# Mutating a nanobody at its interface with CutA

The target, divalent-cation tolerance protein CutA from Planctomycetota: MSDSPHVDTESEVVLVLSTFSDLATAETCAKHLVEHSNAACVQIDGPIRSVYQWKGDIQTDEEFRLLVKTSPESLDECVTALKQHHPYELPEIVVLHAHASAAYASWVTEQTSGRK

The starting nanobody (VHH): EVQLQASGGGLVQAGGSLRLSCAASGRTSRLNAMAWFRQAPGKEREFVTAISKKGDFSSYTDSVKGRFTISRDNAKNTVYLEMNSLKPEDTAVYYCATTEHPRFGFGRNEGIYDYWGQGTQVTVSS

Here is the predicted structure of the unmutated complex.
């Protein structure tokens, strides 16, 4: 049994949010990020509704959200790969730094360390 | 400002192939993704496929995966749809469309597409 989890200020993970127009391209990108150790895990959620204005009209689109879990050390490479594997010319890429339980943060760091 | 001309439709027997073209002219520098939609008689227009600005990503509706291939030639501002193993259910008017939207220009929502071609009829006989 593991000890009770706790969060402290030195146990960081980085979350990267992005959205895709269809599940197939989202899945291809997610698999690439994990296979190349850019991310420890990528969650795909959806369909979601995206509401925005375009040329004076309110649009509603269906999208799929990626929630990417990576380490501070791998963030730059992760974002580069995400852009390269994204169909949009100007994709959403939003970065959140977070504290996490120590065991989880260690796992994320290990999965994205590039050790091979 | 931007005109789209779709061509290449026709009558073909089931199992046959056709190649559609869509040429863009006018102020094309802001154009991003290009897509094909189709409308069968008495039905709503539906998404078929889209291709990213650089041509490196494609999306397909499930019913055409493995049979249709979208491509583009940016030097000619033209997108192509190779249609193989055609079925009577593919009978429709095929419309090409494009958008200036930088974020949602790869979407299935008709509302983001700023410019539409006149369409080309594809008829697949059994």

The site on CutA combined a strand surface, carrying aromatic Tyr52 and Trp54 and acidic Asp61 and Glu63, with nearby loops at Ser21–Asp22 and His86–Leu90. The binder's CDR3 spanned these features, while CDR2 lay against target Asp22 and the stretch from His85 to Glu89.

All structures and binding outcomes here were predicted in silico, not measured. Numbering is sequential along each chain. Each step mutated the binder and was compared with the parent sequence, meaning the best design up to that point.

## Around target Pro87 and Gln59

In step 1, Gly105Ala was predicted to outperform the parent sequence. Glycine had made no steady contact, whereas alanine rested against target Pro87 and Tyr88, although binder Phe106 lost its contact with Tyr88. The methyl group probably filled a small gap beside these rings. The mutation was kept.

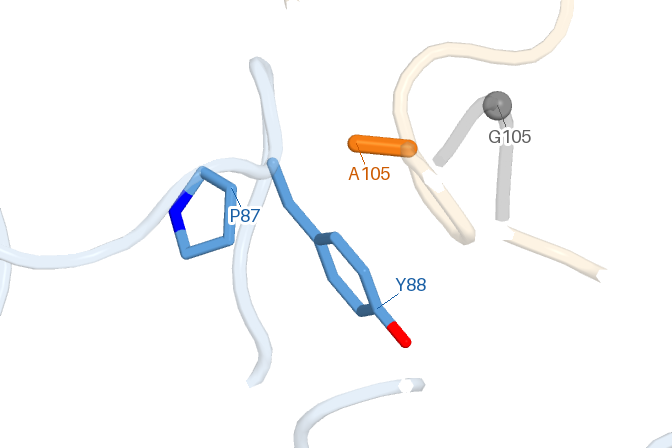
Gly105Ala beside target Pro87 and Tyr88, with the old side chain gray, the new one orange and target residues blue. The close-ups each come from a single predicted structure, whose polar contacts are dashed; the discussion ignores those that don't recur across predictions.

With Phe57Ile in step 2, the modelled complex seemed about as tightly bound. Both hydrophobic side chains touched target His85, His86 and Pro87. Elsewhere, binder Phe106 regained Tyr88 while Ala105 lost its packing. The parent sequence stayed unchanged.

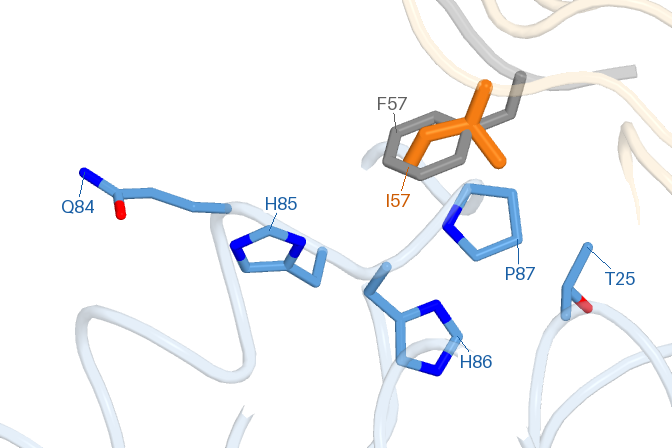
Phe57Ile with target Thr25, His85, His86 and Pro87.

The Gly111Arg variant of step 3 was expected to bind less strongly, and was dropped. Glycine had grazed target Trp54 and Gln59, and arginine only brushed Gln59. The contacts offered no clear explanation, though the CDR3 loop may have relied on glycine's backbone freedom.

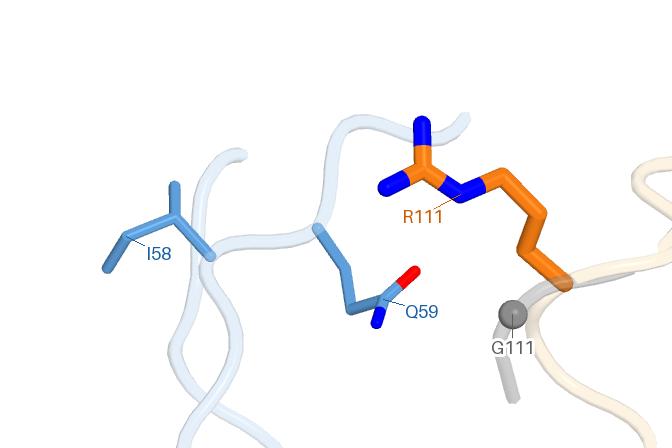
Gly111Arg near target Ile58 and Gln59.

In step 4, Phe57Tyr lowered predicted binding and was discarded. Tyrosine hydrogen-bonded to the backbone of target His85 and still touched His85 and Pro87, but no longer His86. The new bond may not have repaid the lost packing and the cost of taking a hydroxyl out of water.

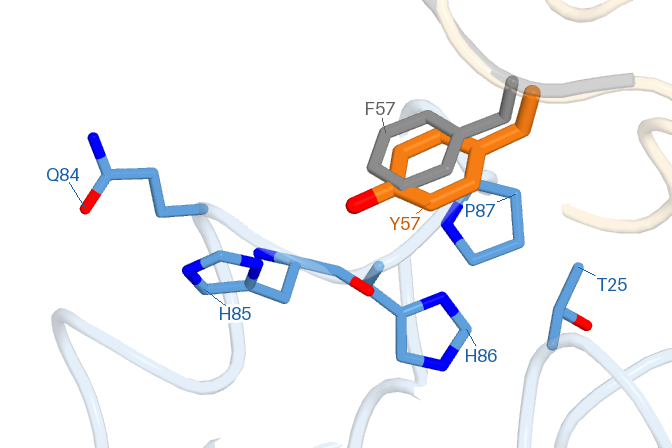
Phe57Tyr with target Thr25, His85, His86 and Pro87.

## CDR3 across the strand surface

For Phe104Lys in step 5, the computed effect on binding was unfavorable, so phenylalanine stayed. Its ring had covered target Ser50, Tyr52, Asp61 and Glu63. Lysine formed a salt bridge with Glu63 but touched only that residue and Tyr52, and neighboring binder Arg103 and Ala105 lost contacts too. The charge pair apparently did not make up for these losses.

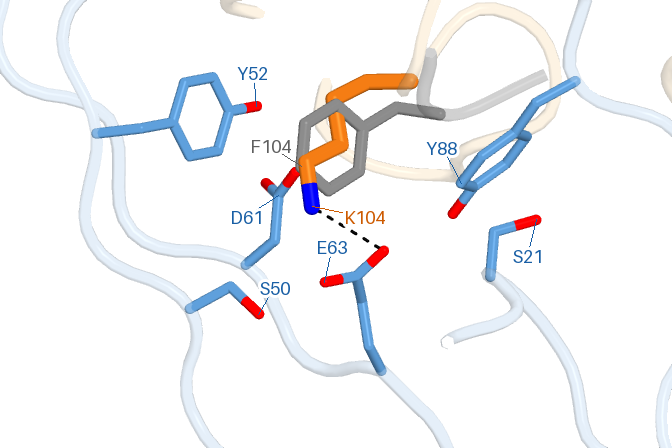
Phe104Lys among target Ser50, Tyr52, Asp61 and Glu63.

Step 6 combined His101Asn, Phe104Arg and Phe106Met, which the model estimated to boost binding. Asn101 touched target Trp54 as histidine had. Arg104 stayed against Tyr52 and formed salt bridges with both Asp61 and Glu63, a plausible fit for its broad, flat, charged tip. Met106 kept target Pro87 and exchanged Thr25 for Asp22. All three mutations were carried forward, though this step could not apportion the credit.

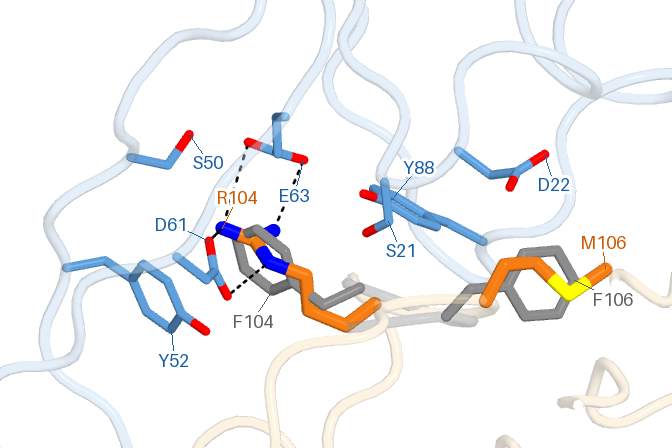
Phe104Arg and Phe106Met with target Asp22, Tyr52, Asp61 and Glu63.

## Along target His85 to Leu90, and over to Trp54

Step 7 tried Phe57Ile again, and this time the parent sequence was predicted to be the better binder. Phenylalanine now reached target Thr25 as well as His85, His86 and Pro87, while isoleucine missed Thr25. That extra reach may explain why a formerly neutral swap had become costly. Phe57 remained.

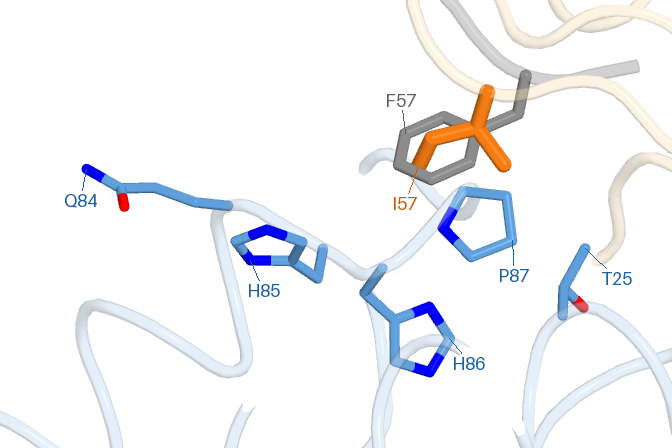
Phe57Ile with target Thr25, His85, His86 and Pro87.

With Lys53Tyr in step 8, the modelled complex seemed far more loosely bound, and lysine was retained. Tyrosine lay against target Tyr88 and Glu89 but gave up lysine's salt bridge to Glu89. Binder Arg30 picked up that acid, yet Arg104 lost its contacts with target Tyr52 and Glu63, suggesting that the ring disturbed the wider fit.

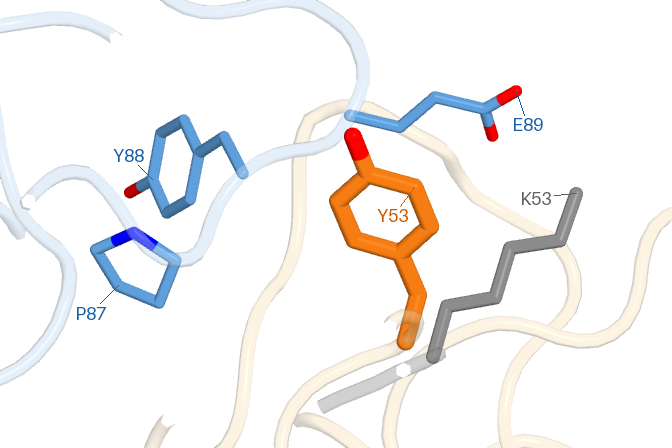
Lys53Tyr beside target Pro87, Tyr88 and Glu89.

Step 9's Pro102Lys variant was expected to bind about as strongly, and was not adopted. Both residues packed against target Glu89 and Leu90 and made backbone-to-backbone hydrogen bonds with them. Such bonding can survive a change of side chain, which probably accounted for the tolerance.

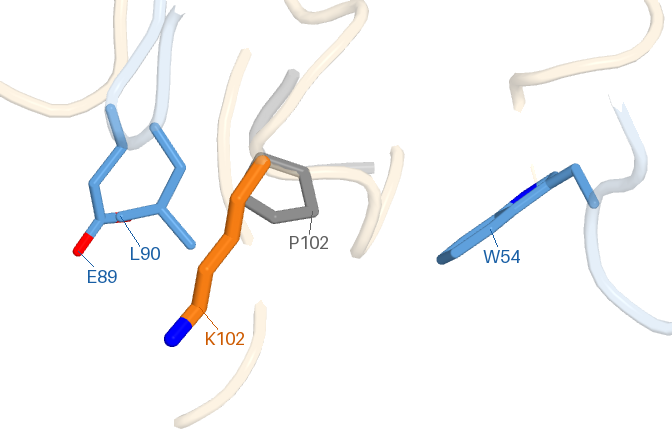
Pro102Lys with target Trp54, Glu89 and Leu90.

In step 10, the reversion Asn101His reduced predicted binding, so asparagine stayed. Either residue touched target Trp54, leaving the cause unclear, although binder Pro102 and Ile112 lost packing against Glu89 and Asp61, respectively. The comparison did show that Asn101 was favored in this background.

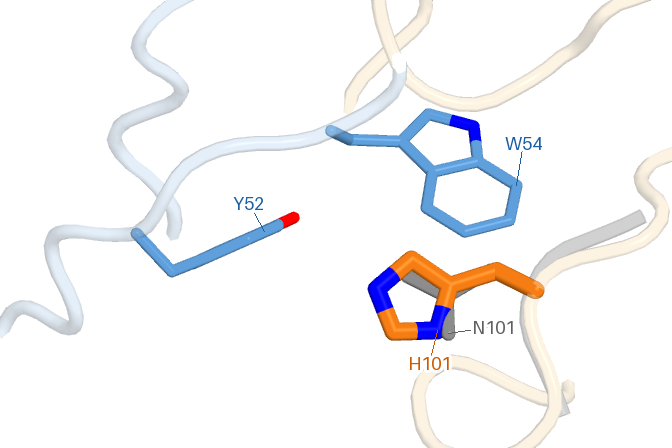
Asn101His beside target Tyr52 and Trp54.

## The Asp22, Thr25 and Pro87 patch, and the Lys55 edge

For Met106Leu in step 11, the computed effect was favorable for binding. Leucine preserved methionine's contacts with target Asp22 and Pro87 and added Thr25. Its branched, less flexible side chain probably fitted this patch more snugly. It joined the parent sequence.

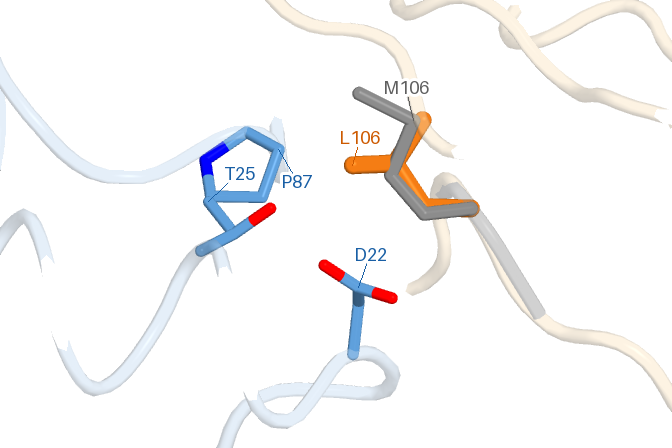
Met106Leu against target Asp22, Thr25 and Pro87.

In step 12, Lys53His, Ser59Tyr and Glu100Ile together were estimated to diminish binding sharply, and were rejected. Previously, binder Lys53 had touched target Glu89, Ser59 had touched Asp22, and Glu100 had formed a salt bridge with Lys55. Isoleucine could not supply that charge, but the variant could not be placed reliably on the target, so its contacts could not explain the result.

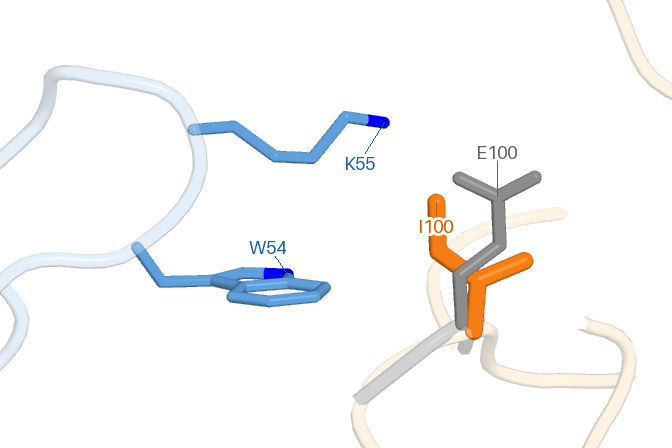
Glu100Ile with target Trp54 and Lys55.

Step 13 introduced Ala105Trp, and the parent sequence was predicted to be a far better binder. Tryptophan added target Thr25 to Pro87 and Tyr88, but the backbone hydrogen bond from position 105 to target Ser21 disappeared. Binder Leu106 also lost Pro87, and Arg108 lost its salt bridge with Asp22. A space suited to a methyl group probably could not take an indole without displacing the loop. Alanine stayed.

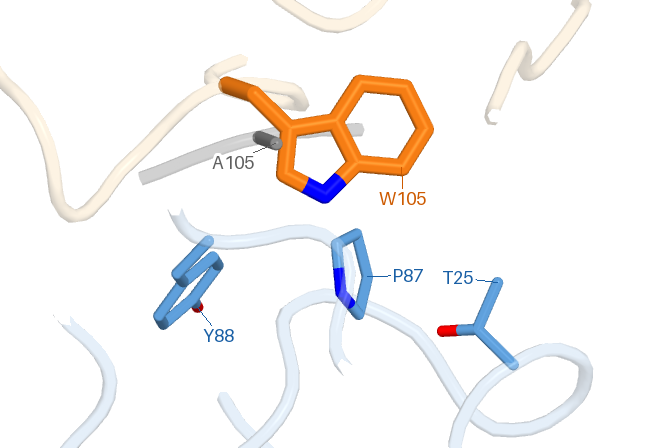
Ala105Trp against target Thr25, Pro87 and Tyr88.

## CDR2 and CDR3 on both sides of the site

With Lys53Arg, Pro102Met and Ile112His in step 14, the modelled complex seemed more loosely bound. Arg53 formed a salt bridge with target Glu89, and Met102 kept the backbone bonds while reaching Trp54. His112, however, only grazed target Asp61, where isoleucine had packed, and binder Arg104 lost Tyr52 and its Glu63 salt bridge. No single mutation could be blamed, and none was kept.

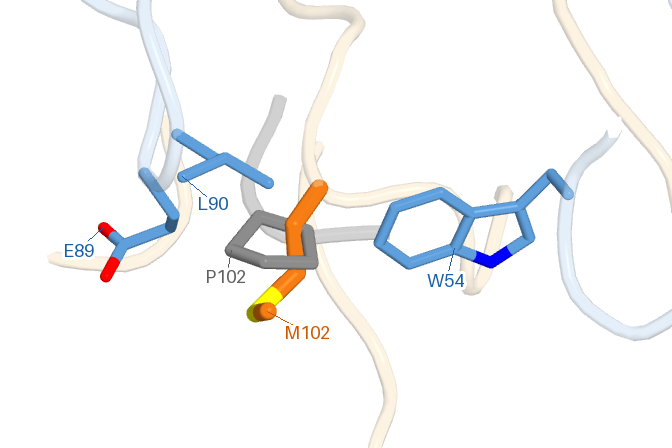
Pro102Met with target Trp54, Glu89 and Leu90.

Step 15's variant, with Ser59Lys, Glu100Asp and Gly111Lys, was expected to bind far less strongly and was dropped. Binder Lys59 gained a salt bridge with target Asp22, Asp100 kept the one with Lys55, and Lys111 found no steady partner. Meanwhile, binder Leu106 lost Asp22, and Arg104 lost its Tyr52 packing and Glu63 salt bridge. Replacing Gly111 may have contributed, as step 3 suggested, but its share was not isolated.

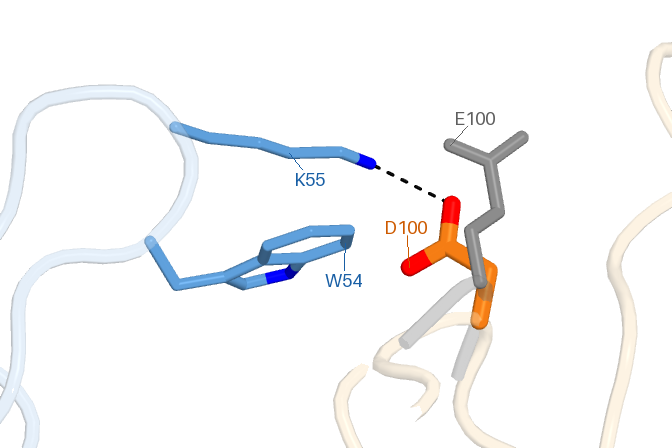
Glu100Asp with target Trp54 and Lys55.

In step 16, Ser52Phe greatly lowered predicted binding and was not kept. The binder's serine had only skimmed target Pro87, whereas phenylalanine pressed against Pro87 and Tyr88. Binder Lys54 gained hydrogen bonds to the target backbone, but Ala105 lost Pro87 and its Ser21 bond, and Phe57 lost Thr25. The ring probably crowded a surface that CDR3 already occupied.

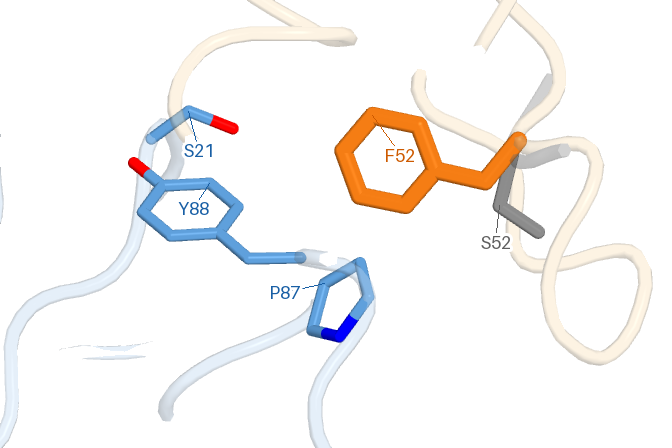
Ser52Phe near target Ser21, Pro87 and Tyr88.

## What CutA wants from a binder

The best design carried His101Asn, Phe104Arg, Gly105Ala and Phe106Leu. It had a confidently modelled interface and was predicted to bind far better than the starting nanobody.

Its sequence: EVQLQASGGGLVQAGGSLRLSCAASGRTSRLNAMAWFRQAPGKEREFVTAISKKGDFSSYTDSVKGRFTISRDNAKNTVYLEMNSLKPEDTAVYYCATTENPRRALGRNEGIYDYWGQGTQVTVSS

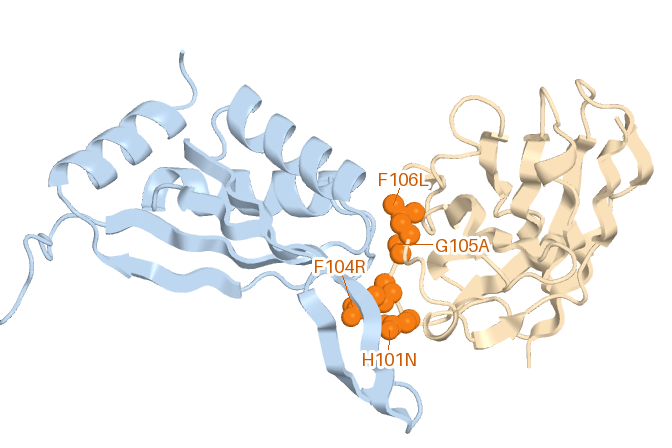
The whole final complex, with the target pale blue, the binder pale orange and side chains that differ from the start as orange spheres.

Around target Pro87, the predictions favored closely fitted hydrophobic side chains: a small Ala105, a branched Leu106 and an aromatic Phe57, the last two also reaching target Thr25. On the strand surface, they favored Asn101 over histidine beside target Trp54. Binder Arg104 lay against Tyr52 and bridged Asp61 and Glu63, although its benefit was never tested alone.

Binder position 102 held target Glu89 and Leu90 through its backbone and accepted either proline or lysine. Charge pairs completed the modelled interface, with binder Glu100 and Asp114 meeting target Lys55, and Arg108 meeting Asp22.

The predictions argued against large aromatics at binder positions 52, 53 and 105, tyrosine at 57, lysine at 104, and long basic side chains in place of Gly111. A new salt bridge or a larger side chain often came with lower predicted binding when the existing CDR3 contacts gave way.